Target, a polymerase nucleotidyl transferase domain-containing protein from Eubacteriales: MPQTSNRVNEIVRQYLSALSQNGVPIQAAYLFGSQAKGTAGPYSDIDLIVISKAFKDMPQWRRWEILGDALAEVMEPIEVRGYTPEEIDQAQKQRAGFLYEILSGPETVEYRL
Starting design, an antibody Fv with each chain numbered sequentially: VH: QVQLQESGAEVMKPGASVKISCKATGYTFTRRSFEWMKQRPGGGLEYIGEIFPEKDPIYYNEKFKGKATFTADTSSNTAYMQLSSLTSEDSAVYYCARSELSEDYWGQGTTLTVSS VL: DIELTQSPATLSVTPGDSVSLSCRASQSVESFLHWYQQKSHEPPRLLIKYATRSASGIPSRFSGSGSGTDFTLSINSVETEDFGMYFCGQKYGNPITFGGGTKLEIK

Here is the predicted structure of the unmutated complex.
Amino acid sequence: MPQTSNRVNEIVRQYLSALSQNGVPIQAAYLFGSQAKGTAGPYSDIDLIVISKAFKDMPQWRRWEILGDALAEVMEPIEVRGYTPEEIDQAQKQRAGFLYEILSGPETVEYRL
Amino acid sequence: QVQLQESGAEVMKPGASVKISCKATGYTFTRRSFEWMKQRPGGGLEYIGEIFPEKDPIYYNEKFKGKATFTADTSSNTAYMQLSSLTSEDSAVYYCARSELSEDYWGQGTTLTVSS
Amino acid sequence: DIELTQSPATLSVTPGDSVSLSCRASQSVESFLHWYQQKSHEPPRLLIKYATRSASGIPSRFSGSGSGTDFTLSINSVETEDFGMYFCGQKYGNPITFGGGTKLEIK
């Protein structure tokens, strides 16, 4: 059985749809943290990573603004970070750091569009 | 309603420095930068740079490195831009802007006149 | 820097006409092209975000299209309140850059 609630899955897909409507191509997304583990309390945020080739050569603060614009359409407490496919590949090769720990986590939920 | 309020118009002599403020009031989402733009008479907009007060990145357009310096006060939600070594080329209207949700908010503009 | 070229420099129209304003980028900006209106003695106002998405409160007669390098702002049935300057801006590359503008004036 999935550890992630149907409500959380719907919220994540609504968010990814809003982001796509702004023209951001999405290669993948990953849900992690308490929602992925099934340990979320009533005030837990949704922790999400979005992978997009559109972030190539884009500074992090501009990525934050693009990701934040889509949050307005969902109105849910999502904490979202953006990475390129190349940054994901590099984290996998290095086998260390925050991004690697999330990607290798056994409860991490992957979304493909 | 989010509003950006800039400090008032300035008349300065060449070689001086000036500090322009931009205060955000009303509801704002966190994780947004204050952007600064210059508009000379006859009208194109130039991006000077931006400051992201809560996460500390500052970006200066290379053209304005050494001319502009950004600071911010997160407790008052106010950004500042200092312009140094003023010349007549610095005479312009200066805007701050902040992108929020599905809209941008722009200050009313600060007119800077540099004359001998 | 990514250069944005707007054309025409000036459009003279009668209220009720429909018009299109062009913005071309020197390299792809994906969808991260925005349109602004500026009236005399006012700050710019966002019209269209992400090439096609209307900003809050913008009349439906304004619409945007395009992606990559070629972008269009369309105004159906121009009203007297619409005249002023129109700028495109890109937030894909660093630095952020703007086009030189198109002046919309009433003939």
Everything below, structures and outcomes alike, comes from computational prediction judged at the binding interface, not from measurement.

Any binding penalty from VL S31A/F32Y/R53L/N94T, made on the starting design?
Prediction: Yes, a large penalty, so the working design stays as it is. In CDR-L1, S31 H-bonds to the backbone of the target's N22 and G23, while F32 packs against V24, A54, M58 and I66. In CDR-L2, R53 H-bonds to N22 and pairs with E73; in CDR-L3, N94 touches P59 and H-bonds to R62. The candidate has no reliable predicted placement, so its new contacts can't be read. Losing R53's charge beside E73 may contribute, but four edits share the blame.

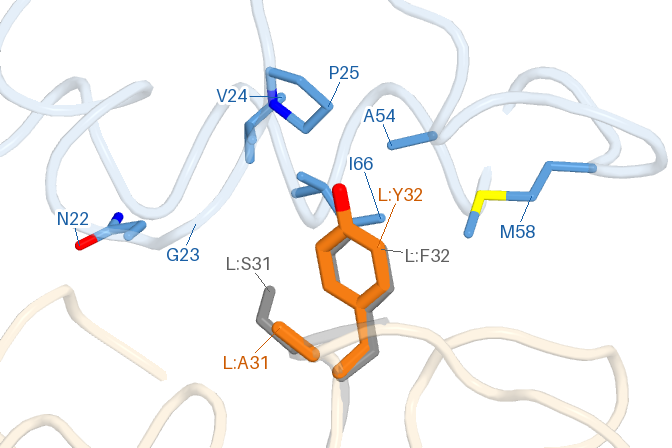
VL S31A and F32Y, with the old side chains in gray, the new ones in orange and target residues including N22, G23, V24 and I66 in blue. The close-ups each come from a single predicted structure, whose polar contacts are dashed; a bond that most other predictions lack is treated as absent in the text.

Would you expect VH Y59H with VL F32W/Y50R/G93I to help this binder engage the target?
Prediction: No, it should hinder engagement badly, and none of the four edits is kept. In the working design, VH Y59 (CDR-H2) lies against the target's W61, VL F32 sits among V24, A54, M58 and I66, and VL Y50 packs on N22 and D69 and H-bonds to D69. VL G93 makes only slight contact with R62. The predicted pose is lost. A larger ring at position 32 may fit poorly, though the group doesn't isolate it.

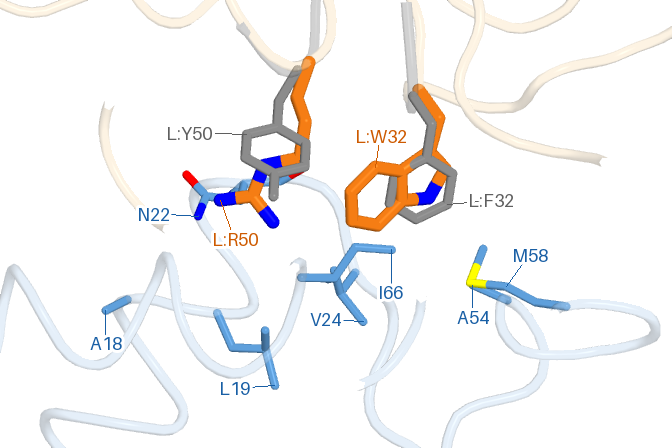
VL F32W and Y50R laid over the earlier pose, near the target's N22, V24, A54, M58 and I66.

Explain how VL P95T changes predicted binding to the target.
Prediction: It boosts binding, a plain gain from a single edit, and T95 joins the working design. Neither P95 nor T95, in CDR-L3, has a lasting contact with the target. The visible change is next door, where the backbone of VL N94 now H-bonds to the target's R62. Replacing proline may let the loop settle differently, an inference the contacts allow but don't prove.

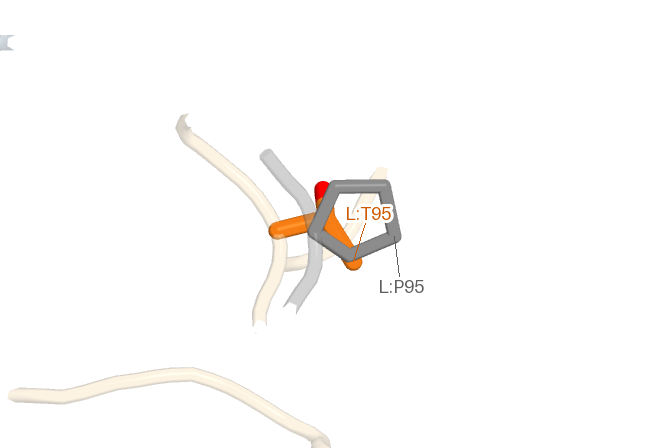
VL P95T in CDR-L3, with no target residue close enough to be drawn.

Does the VL F32E variant retain less predicted affinity for the target than the working design?
Prediction: Yes, it retains far less, and F32 stays. This edit stands alone, so the loss belongs to it. The phenyl ring of F32 packs against the target's V24, A54, M58 and I66, a largely nonpolar group. Glutamate brings a negative charge there, probably at a cost these neighbors can't repay. The model offers no dependable pose for the candidate.

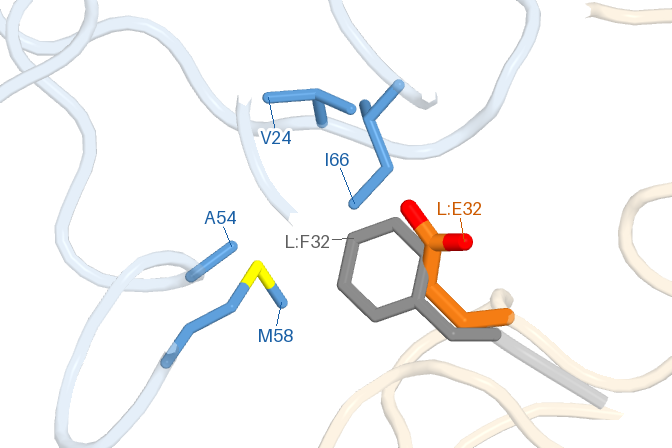
VL F32E laid over the earlier pose, beside the target's V24, A54, M58 and I66.

What does VH E35D with VL Y50L/G93D/N94M do to the binder's predicted affinity for the target?
Prediction: Lowers it sharply, so all four edits are dropped. VH E35 (CDR-H1) sits near the target's E65, negative beside negative, and aspartate keeps that clash of charge. VL Y50 packs on N22 and D69 and H-bonds to D69; leucine has no polar group to do the same. VL G93 and N94 both H-bond to R62 through their backbones, and N94 also packs on P59. With the pose no longer trustworthy, the damage can't be divided among the edits.

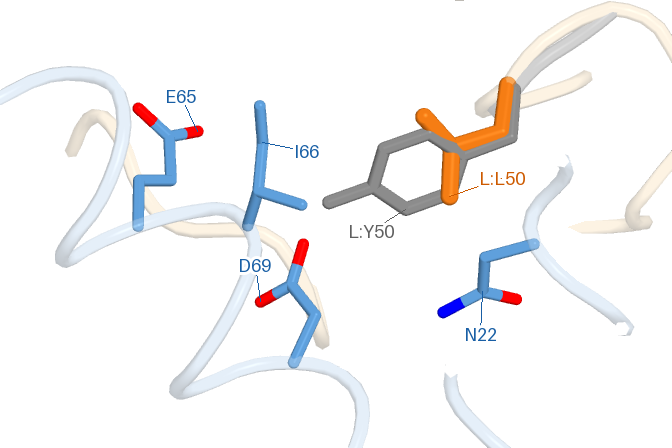
VL Y50L laid over the earlier pose, near the target's N22, E65, I66 and D69.

Any binding penalty from VL S31G/F32A?
Prediction: Yes, a large one, and the working design is unchanged. S31 loses the side chain that H-bonds to the backbone of the target's N22 and G23. F32 shrinks to a methyl group where a ring had packed against V24, A54, M58 and I66. Lost nonpolar contact is a likely reason, but the two edits aren't separated, and the candidate's placement is too uncertain to show what remains.

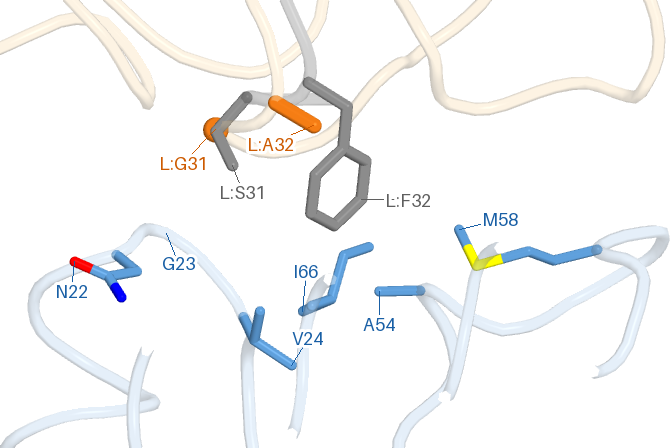
VL S31G and F32A, near the target's N22, G23, V24, A54, M58 and I66.

Would you expect VH S99T to help this binder engage the target?
Prediction: No, it should hinder engagement strongly, and S99 stays. S99, in CDR-H3, H-bonds to the target's E65. T99 keeps the hydroxyl but holds no lasting contact, and the salt bridge between VH R32 and the target's D69 disappears too. The extra methyl group may be enough to disturb a tight spot. Since this is a lone edit, the large loss is its own.

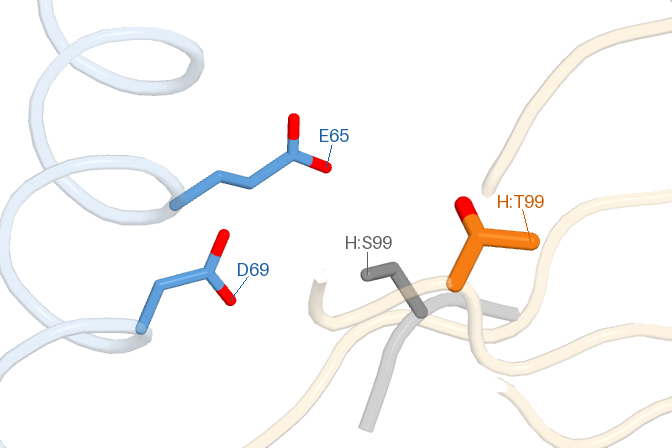
VH S99T, beside the target's E65 and D69.

Explain how VH R31Y/L101R changes predicted binding to the target.
Prediction: It leaves binding about as is, so neither edit is adopted. R31 (CDR-H1) gives up its salt bridge with the target's E79, and Y31 finds no steady replacement. In CDR-H3, R101 still packs on A72, as L101 did. The bridge between VL K49 and the target's D69 also goes. Losing two salt bridges without a clear penalty suggests that neither is essential here.

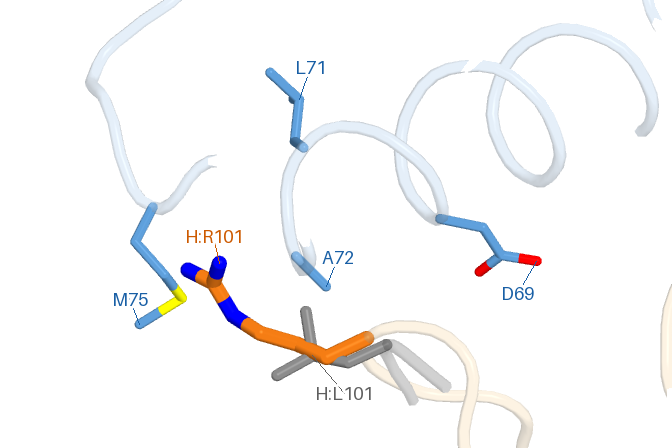
VH L101R, near the target's D69, L71, A72 and M75.

Does the VH F52W/Y59R, VL Y92L/N94D variant retain less predicted affinity for the target than the working design?
Prediction: Yes, it retains far less, and all four edits are set aside. VH F52 packs on the target's W61 and W64, and VH Y59 on W61. VL Y92 H-bonds to the backbone of K56 and packs on M58, while VL N94 touches P59 and reaches R62 through its backbone. No believable pose survives. R59 replaces an aromatic ring beside W61 with a charged chain, one possible cause among four.

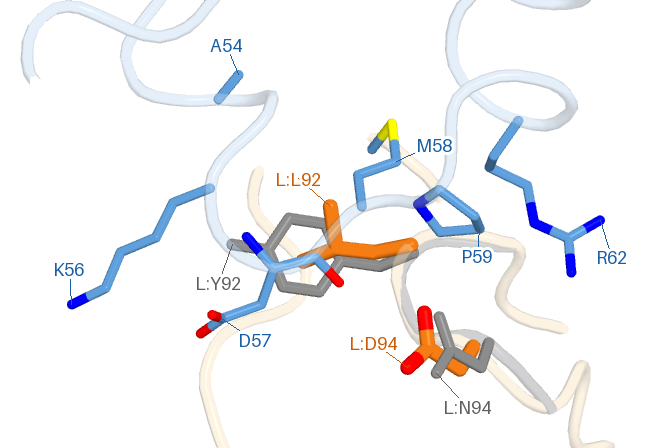
VL Y92L and N94D laid over the earlier pose, near the target's K56, M58, P59 and R62.

What does VH R32H do to the binder's predicted affinity for the target?
Prediction: Nothing meaningful; affinity holds about steady, and R32 is retained. Its salt bridge with the target's D69 vanishes, and H32 makes no lasting contact. VL K49 also loses its bridge to D69, and two packing contacts go, VH P57 on W64 and VH L101 on A72. In return, the backbones of VH L101 and S102 H-bond to D69, and VL R53 packs on N22. These gains may offset the losses.

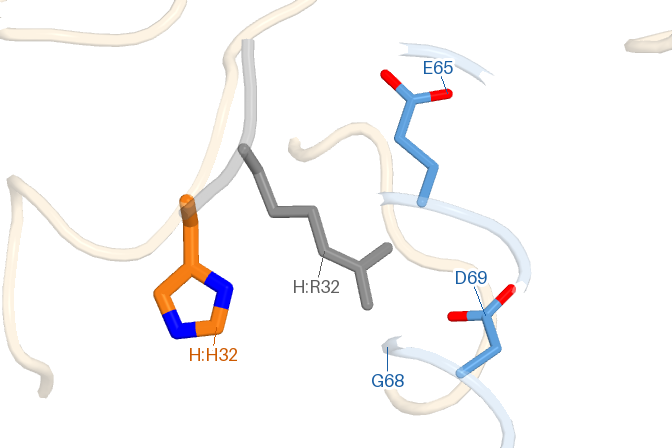
VH R32H, near the target's E65, G68 and D69.

Any binding penalty from VL R53K?
Prediction: None to speak of, and no bonus either, so R53 remains. R53 H-bonds to N22 and to the backbone of Q21, packs on Q21, and forms a salt bridge with the target's E73. K53 keeps the N22 bond and the bridge but gives up both contacts with Q21. Keeping the positive charge is probably what matters most in this swap.

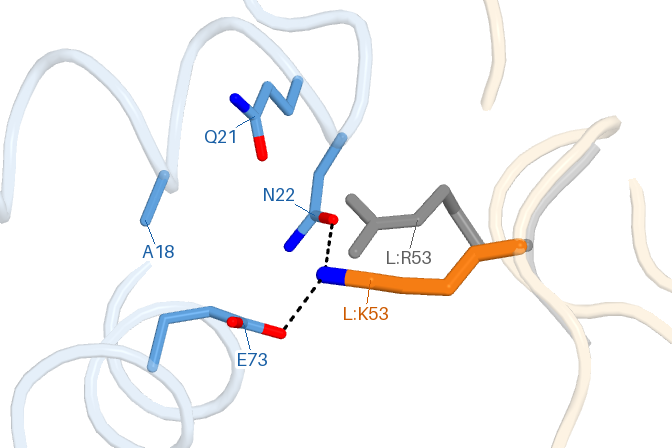
VL R53K, near the target's Q21, N22 and E73.

Would you expect VH Y59F/L101I with VL Y92F/N94F to help this binder engage the target?
Prediction: No, it should hinder engagement, a plain loss, and nothing is carried forward. Most contacts survive: VH F59 on the target's W61, VH I101 on A72, VL F92 on M58, and VL F94 on P59 with its backbone H-bond to R62. VL Y50 even gains packing on I66. The one listed loss is Y92's H-bond to the backbone of K56, which doesn't by itself explain the result.

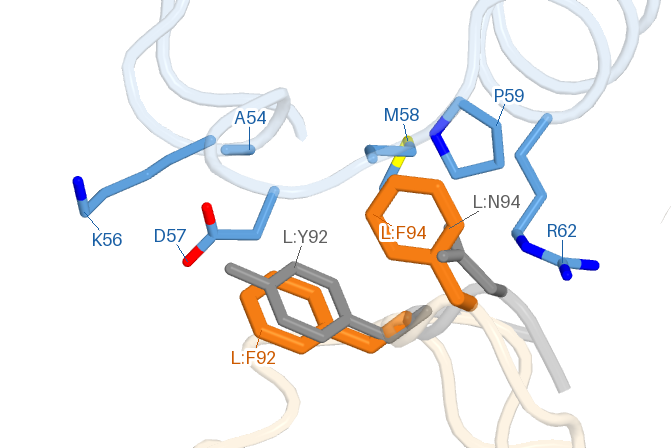
VL Y92F and N94F, near the target's K56, M58, P59 and R62.

Explain how VH E35K/L101Y changes predicted binding to the target.
Prediction: It boosts binding plainly, and both edits enter the working design. E35 had faced the target's E65 with like charge; K35 forms a salt bridge with it, though it now sits near the positive R62. Y101 packs on A72, as L101 did. VH S102 gains packing and a backbone H-bond on D69, and VL R53 packs on N22, while VL K49 loses its bridge to D69. The charge reversal is a likely contributor, but the pair was tried together.

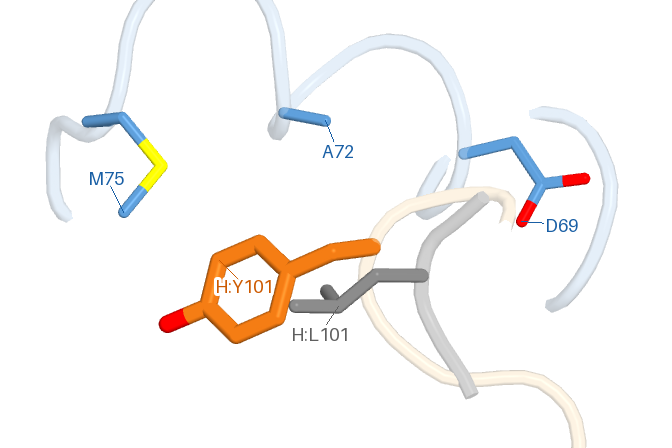
VH L101Y, near the target's D69, A72 and M75.

Does the VH Y59D/S99W, VL G93R/I96M variant retain less predicted affinity for the target than the working design?
Prediction: Yes, it retains less, and the four edits are discarded. There are gains: VL R93 H-bonds to the backbone of the target's K56 and packs on K56 and D57, and VH R31 pairs with E79. Against them, W99 has no steady contact, M96 only grazes R62 where I96 had packed, VH P57 leaves W64, and VH S102 loses D69. The losses seem to outweigh the gains, with no single edit identified as the cause.

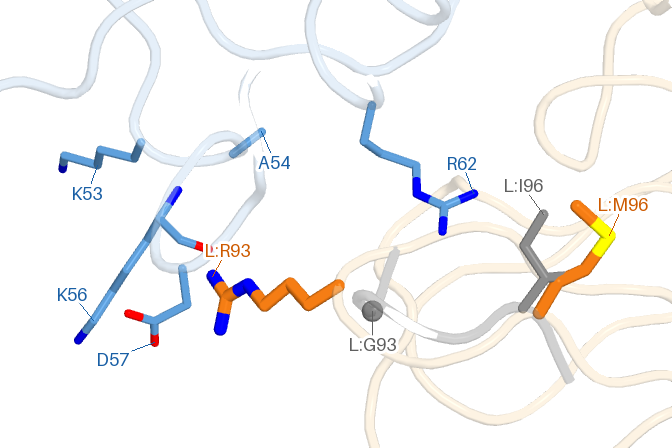
VL G93R and I96M, near the target's K56, D57 and R62.

What does VH S102G with VL Y92I/G93Y/N94Y do to the binder's predicted affinity for the target?
Prediction: Raises it, a plain gain, and all four edits are kept. VH G102 holds its backbone H-bond to the target's D69. I92 makes weaker contact than Y92 did, losing the H-bond to K56. Y93 adds packing on D57, and Y94 packs on both P59 and W61; each keeps its backbone H-bond to R62. The added aromatic contact plausibly outweighs what is lost, including VL S31's H-bond to N22, but the edits aren't separated.

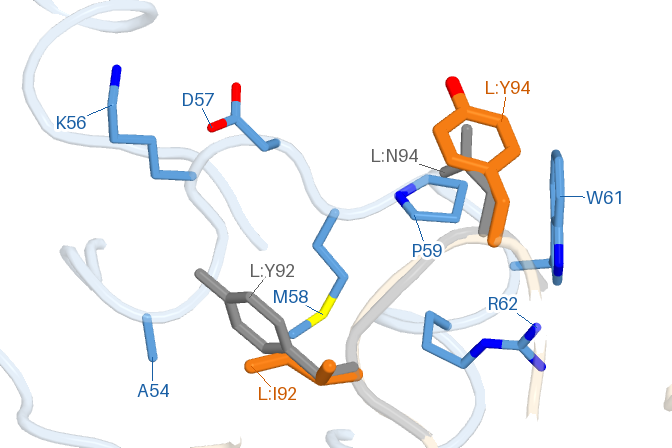
VL Y92I and N94Y, near the target's K56, M58, P59, W61 and R62.

Any binding penalty from VL F32E, now on the updated working design?
Prediction: Yes, again a large one, and F32 stays. The surroundings are the same as before, with the ring against the target's V24, A54, M58 and I66. The rebuilt CDR-L3 doesn't rescue the charged side chain, and the candidate's pose is again unreliable. The mismatch between a negative charge and nonpolar neighbors remains the simplest inference.

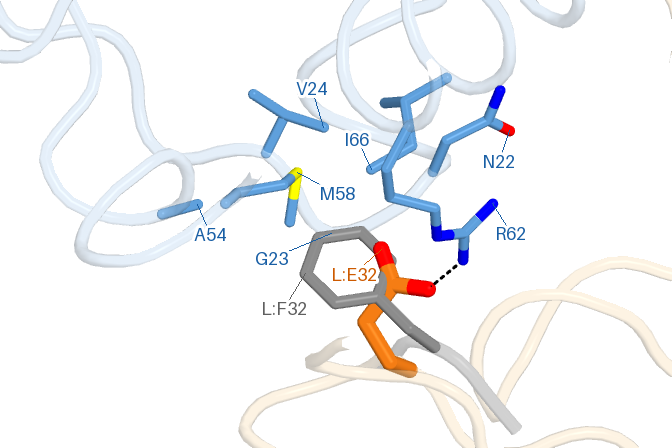
VL F32E on the updated design, near the target's V24, A54, M58, R62 and I66.

Would you expect VH E50L/Y101F/G102Y with VL F32L to help this binder engage the target?
Prediction: No, it should hinder engagement severely, and none of the edits is kept. VH E50 (CDR-H2) forms a salt bridge with the target's R62, which leucine can't make. VH Y101 packs on L71 and A72, the backbone of VH G102 H-bonds to D69, and VL F32 holds its usual nonpolar contacts. The lost charge pair may matter, but with no dependable pose, the four edits can't be told apart.

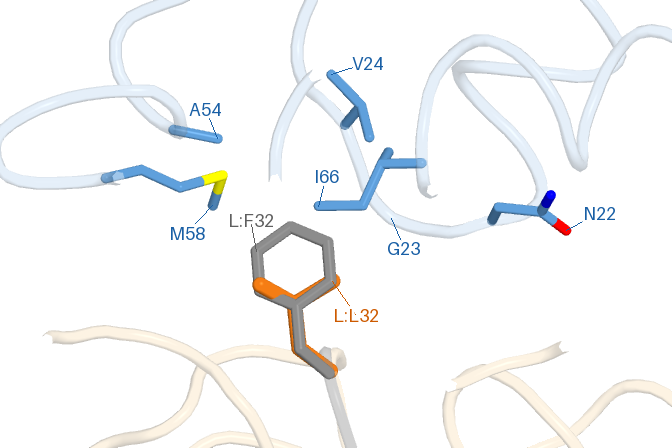
VL F32L laid over the earlier pose, near the target's V24, A54, M58 and I66.

Explain how VH S99Y with VL K91N changes predicted binding to the target.
Prediction: It erodes binding plainly, so the working design keeps S99 and K91. S99 H-bonds to and packs on the target's E65, whereas Y99 only brushes it. K91, in CDR-L3, has a salt bridge with E65; N91 turns instead to R62, with packing and a backbone H-bond. Weaker engagement of the negative E65 is a reasonable inference, shared between the two edits.

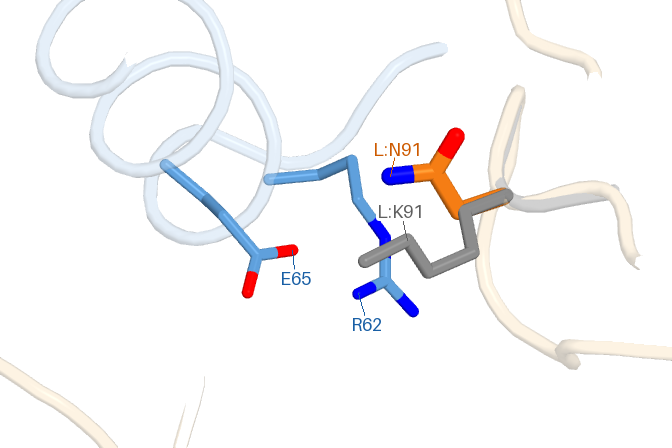
VL K91N, near the target's E65 and R62.

The best design overall carries VH E35K, L101Y and S102G with VL Y92I, G93Y, N94Y and P95T, and is predicted to bind far better than the start: VH: QVQLQESGAEVMKPGASVKISCKATGYTFTRRSFKWMKQRPGGGLEYIGEIFPEKDPIYYNEKFKGKATFTADTSSNTAYMQLSSLTSEDSAVYYCARSEYGEDYWGQGTTLTVSS VL: DIELTQSPATLSVTPGDSVSLSCRASQSVESFLHWYQQKSHEPPRLLIKYATRSASGIPSRFSGSGSGTDFTLSINSVETEDFGMYFCGQKIYYTITFGGGTKLEIK

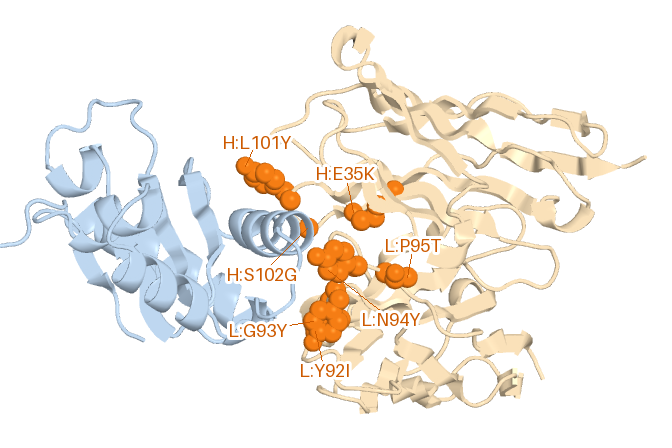
The whole final complex, with the target in pale blue, the binder in pale orange and the side chains that differ from the start as orange spheres.

What does this target want from a binder? The predictions favor phenylalanine at VL 32, against V24, A54, M58 and I66. Glutamate fails there on its own, twice, and Y, W, A and L all appear in groups that fail. They also favor a small serine at VH 99, by E65: threonine alone is costly, and W and Y sit in losing groups. Around E65, positive charge looks useful, from K35 in VH and K91 in VL, while E50 in VH answers R62. At VL 93 and 94, tyrosines that reach D57, P59 and W61 belong to a winning group; the other replacements tried there all came in losing ones. VH F52 and Y59 offer aromatic rings to the target's tryptophans, and every group that changed Y59 lost ground. VL T95 helps by itself, for reasons the contacts only hint at. Some positions are more forgiving: VH R32 tolerates histidine, and VL R53 tolerates lysine. Avoid negative charge among the nonpolar residues around VL 32, avoid bulk at VH 99, and treat lessons from grouped edits as leads to test one at a time.